The target is a helix-turn-helix transcriptional regulator from an unclassified Methylobacterium.

Target sequence: MITPAQCRAARALLDWSREQLATAARIGLRTLVDFERGARDPHHATLEAIERALGEAGVTTDLSKGNGLGVRLIGVDPALQEHVE

Starting antibody Fv, numbered sequentially along each chain: VH: EVQLQESGPSLVKPSQTLSLTCSVTGDSVSEHSWSWIRKFPGNKLEYMGYIDDEGSTNYHPSLKSRISITRDTSKNQYYLQLNSVTTEDTATYYCARLVSGYWGQGTSVTVSS VL: DIVLTQSPATLSVTPGDSVSLSCRASQSILRILHWYQQKSHESPRLLIKYVTDLESGIPSRFSGSGSGTDFTLSINSVETEDFGMYFCQQDRGKPWTFGGGTKLEIK

Every structure and binding effect here is a computed prediction, not a measurement.

## Step 1: Heavy Y50, light D91

Q: Would heavy Y50→F / light D91→W likely compromise the binder's hold?

A: Unlikely; the predicted hold stays about the same. F50 still rests on target S17 but lacks the hydroxyl that bonded to D15's backbone. W91 trades hydrogen bonds with target W16 and Q20 for packing on Q20, which may compensate. Neither mutation is kept.

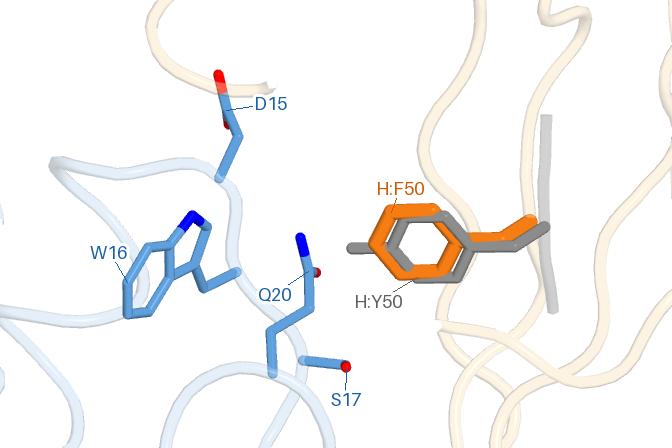
Heavy Y50→F near target D15, W16, S17 and Q20, with the old side chain gray, the new one orange and the target blue. Only one of the repeated predictions is pictured each time, with dashes for its possible hydrogen bonds; the text counts only contacts that most of the models share.

## Step 2: Heavy L98, light D53

Q: Could heavy L98→Y / light D53→S cost the binder some grip?

A: Yes, the predicted grip loosens sharply. L98 packs on target E19 and Q20, and D53 forms a salt bridge with target R26, which uncharged serine cannot do. The mutant has no reliable pose to inspect, and both mutations are dropped.

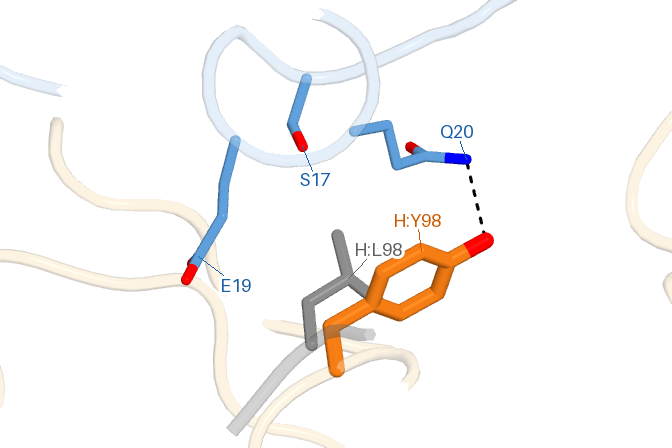
Heavy L98→Y near target S17, E19 and Q20.

## Step 3: Heavy V99, light D53

Q: Does heavy V99→M / light D53→E do anything to binding?

A: Yes, it strengthens predicted binding. Like valine, M99 lies against target Q20 and T23. The longer E53 keeps the salt bridge to target R26 and also packs against it, while heavy E54 gains a bridge to target R37. Extra reach may help at either position, and both mutations enter the working design.

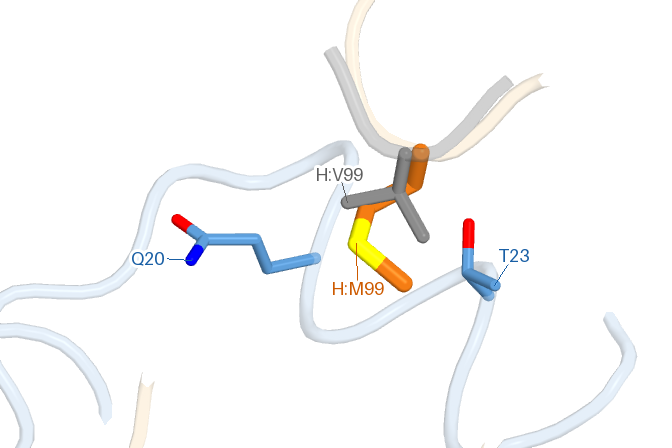
Heavy V99→M beside target Q20 and T23.

## Step 4: Heavy S33, light Y50

Q: Does heavy S33→G / light Y50→N reduce binding?

A: Yes, predicted binding falls steeply. S33's backbone bonds to target E19, while Y50 covers target T23 and A24 and bonds to Q20's backbone. Glycine may loosen the loop, and asparagine offers less packing surface, but no dependable pose emerges to confirm either idea. Both are discarded.

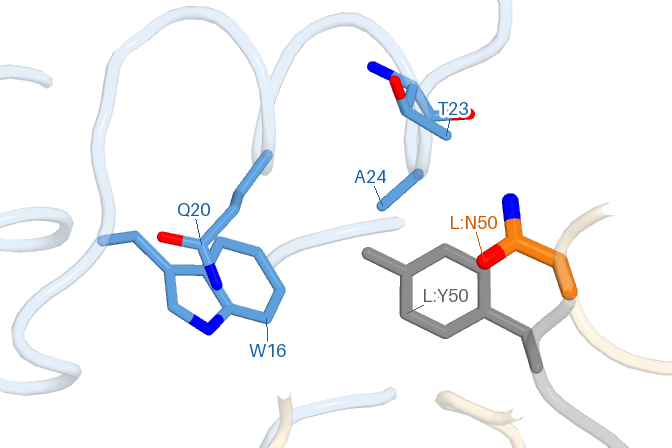
Light Y50→N near target W16, Q20, T23 and A24.

## Step 5: Light L30

Q: Can I order light L30→W without worrying about losing binding?

A: Going by the prediction, yes; binding should improve greatly. Leucine reaches only target A57 and V76. Tryptophan's broad ring also covers E56, G58, I74, D77 and P78, probably filling space that leucine leaves empty. Nearby, light S28 gains a hydrogen bond to target D77, and light R31 pairs backbones with target E56. W30 stays.

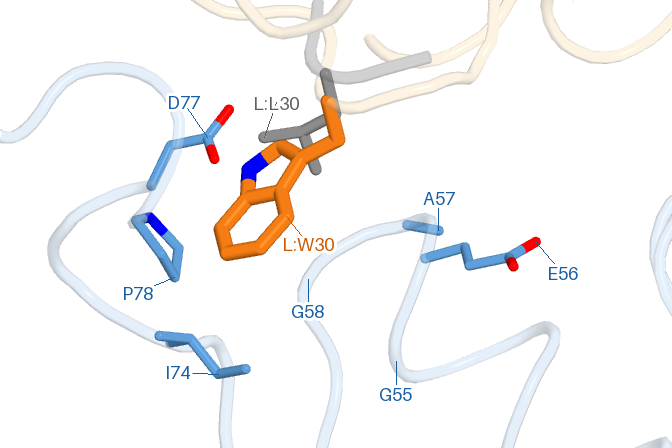
Light L30→W among target E56, A57, G58, I74, D77 and P78.

## Step 6: Light S28, light D91

Q: Would light S28→V / light D91→V likely compromise the hold?

A: Yes, likely by a wide margin. Valine has no polar group, and S28's hydrogen bond to target D77 goes, along with D91's to target Q20. Only V91's backbone bond to W16 survives, and light W30 slips off target V76 and D77. Either mutation could be responsible; neither is kept.

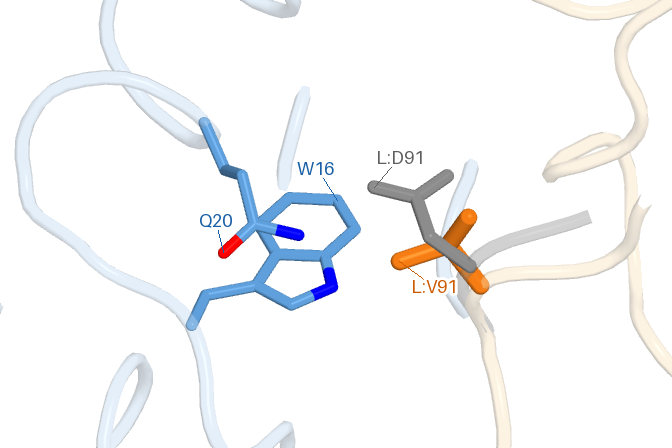
Light D91→V beside target W16 and Q20.

## Step 7: Light D91, light K94

Q: Could light D91→Y / light K94→Y cost some grip?

A: Yes, the modelled grip loosens. Y91 keeps the backbone bond to target W16 but loses the bond to Q20. Y94 touches target D15 without lysine's salt bridge, and heavy N58 also loses its bond to D15. Those polar losses may add up, and the pair is dropped.

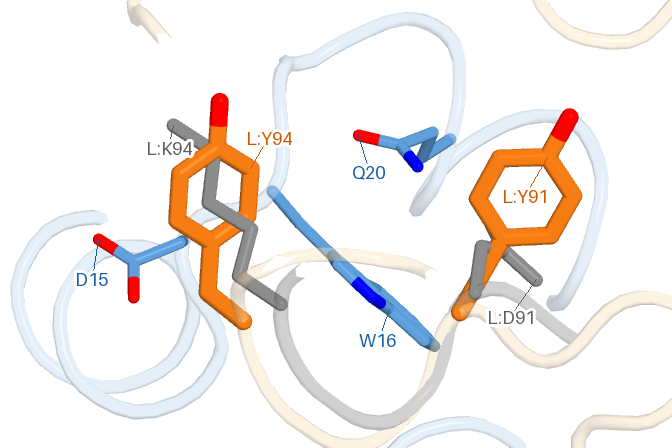
Light D91→Y / K94→Y near target D15, W16 and Q20.

## Step 8: Heavy N58

Q: Does heavy N58→Y do anything to binding at all?

A: Not really, it is predicted to be neutral. Asparagine's hydrogen bond to target D15 disappears, and tyrosine finds no lasting partner. Light K94 picks up a bond to D15's backbone, perhaps offsetting the loss. The working design keeps N58.

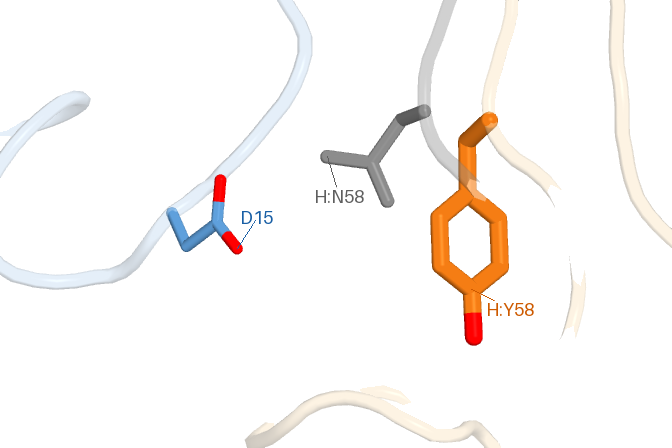
Heavy N58→Y near target D15.

## Step 9: Light W30

Q: Does light W30→S reduce binding?

A: Yes, the predicted drop is large. Serine only grazes target E56 and A57, abandoning the rest of the patch, and light S28 loses its bond to target D77. Together with step 5, this suggests that the site rewards a broad, nonpolar surface. W30 remains.

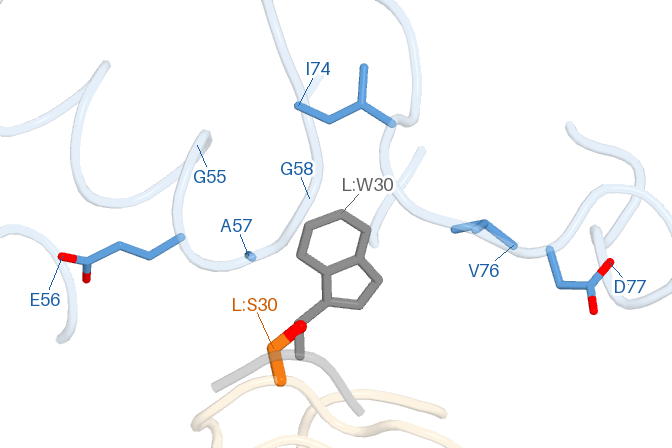
Light W30→S near target E56, A57, G58, I74, V76 and D77.

## Step 10: Heavy H32, light D91

Q: Can I order heavy H32→F / light D91→S without risking binding?

A: No, binding likely drops a long way. Phenylalanine still packs on target E19 but lacks the ring nitrogens to hydrogen-bond with it. S91 loses the bond to target Q20, though that bond also goes in step 1 at no net cost, so its loss may not be the explanation. Both are discarded.

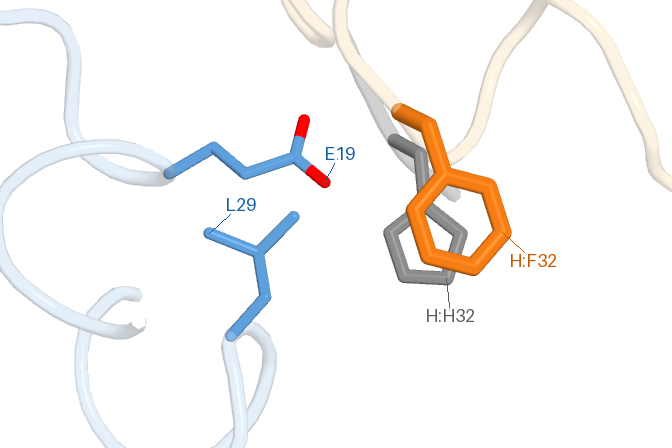
Heavy H32→F near target E19 and L29.

## Step 11: Heavy D53

Q: Would heavy D53→Q likely compromise the hold?

A: Yes, severely, according to the prediction. Aspartate forms a salt bridge with target R18 and packs on L29. Neutral glutamine bonds to target E19 instead, and heavy H32 loses its contact there. The negative charge probably helps position these loops, so D53 stays.

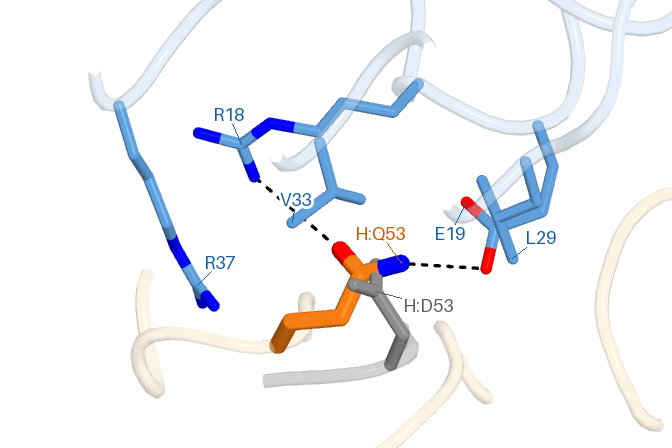
Heavy D53→Q near target R18, E19, L29 and R37.

## Step 12: Heavy D53, light S28

Q: Could heavy D53→Y / light S28→R cost some grip?

A: Yes, the computed grip is far looser. Y53 keeps target L29 but gives up the R18 bridge, and heavy H32 again leaves target E19, echoing step 11. The long R28 loses serine's bond to target D77 and merely brushes I74 and G75. Neither is kept.

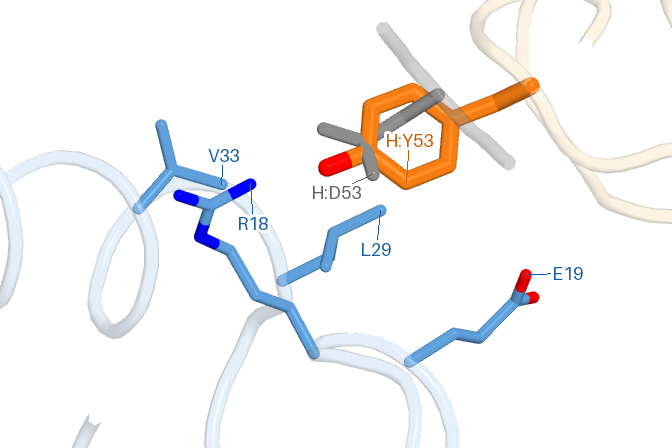
Heavy D53→Y near target R18, E19, L29 and V33.

## Step 13: Heavy E31

Q: Does heavy E31→D do anything to binding?

A: Not really; predicted binding hardly moves. Glutamate only skims target L29 and R30, and the shorter aspartate skims L29, so there is probably little to lose. E31 remains.

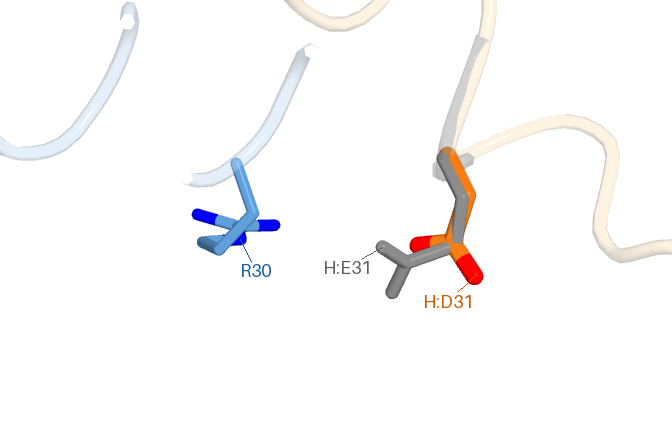
Heavy E31→D near target R30.

## Step 14: Heavy Y50, light Y50

Q: Does heavy Y50→M / light Y50→F reduce binding?

A: No, it is predicted to increase it. Light F50 keeps a ring on target T23 and A24 but sheds the bond to Q20's backbone. Heavy M50 sits more lightly on target S17 than tyrosine does, and heavy N58 shifts its bond to target D15's backbone. These contacts do not explain the gain, but both mutations join the working design.

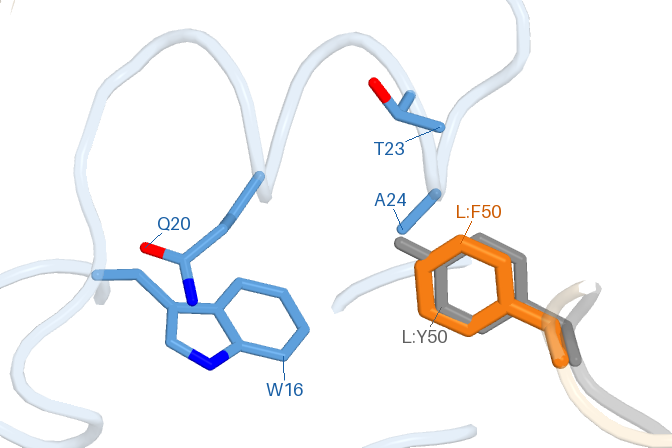
Light Y50→F near target W16, Q20, T23 and A24.

## Step 15: Heavy E31, heavy L98

Q: Can I order heavy E31→D / heavy L98→Y without losing binding?

A: On the prediction, yes; binding should hold steady. Position 31 still just skims target L29. Y98 spreads from target Q20 onto E19 and T23, while heavy M99 loses Q20, perhaps an even trade. This tolerance points to light D53→S as the trouble in step 2, although the surrounding design has changed. Neither mutation is kept.

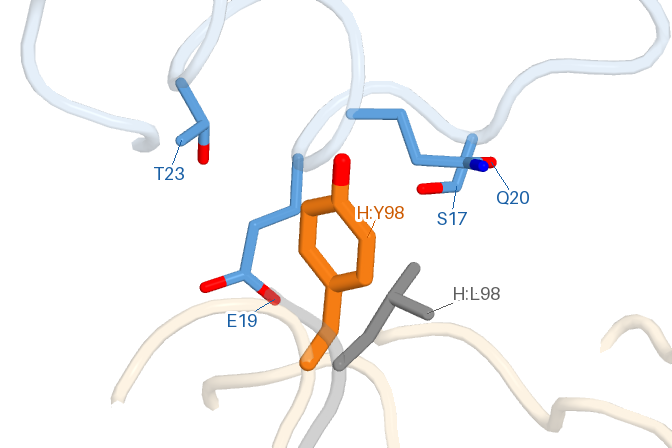
Heavy L98→Y near target S17, E19, Q20 and T23.

## What this target wants

The best design comes from step 14 and carries heavy Y50→M / V99→M and light L30→W / Y50→F / D53→E. It is predicted to bind far better than the start, with a confidently modelled interface.

Final sequence: VH: EVQLQESGPSLVKPSQTLSLTCSVTGDSVSEHSWSWIRKFPGNKLEYMGMIDDEGSTNYHPSLKSRISITRDTSKNQYYLQLNSVTTEDTATYYCARLMSGYWGQGTSVTVSS VL: DIVLTQSPATLSVTPGDSVSLSCRASQSIWRILHWYQQKSHESPRLLIKFVTELESGIPSRFSGSGSGTDFTLSINSVETEDFGMYFCQQDRGKPWTFGGGTKLEIK

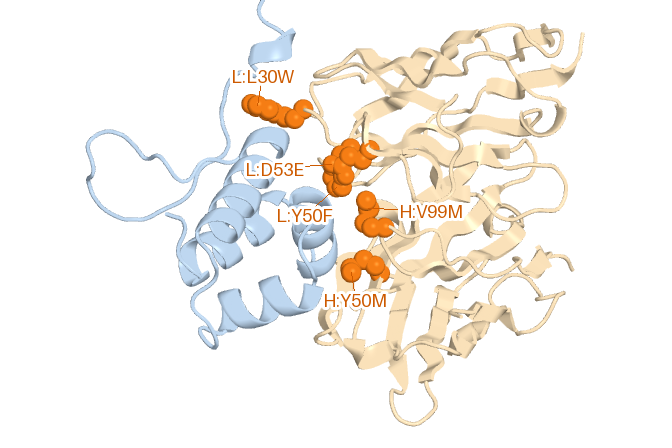
The final complex, with the target pale blue, the binder pale orange and the mutated side chains as orange spheres.

Most clearly, the predictions favor a large aromatic at light 30, covering target E56–G58, I74 and V76–P78, with a small, polar light S28 beside it to bond with D77.

They also favor acids facing the target's arginines: light E53 at R26, and heavy D53 and E54 around R18 and R37. Replacing heavy D53 is costly when tested, although E54 carries those bridges in the final model. Heavy H32 and S33 supply hydrogen bonds to target E19, while heavy L98, heavy M99 and light F50 give nonpolar cover to the helix at Q20, T23 and A24.

Light D91, bonded to target W16 and Q20, is the cautious choice, though its replacements are only tested in pairs. Heavy 31 and 58 tolerate the changes tried. The predictions argue most directly against shrinking light W30 or neutralizing heavy D53.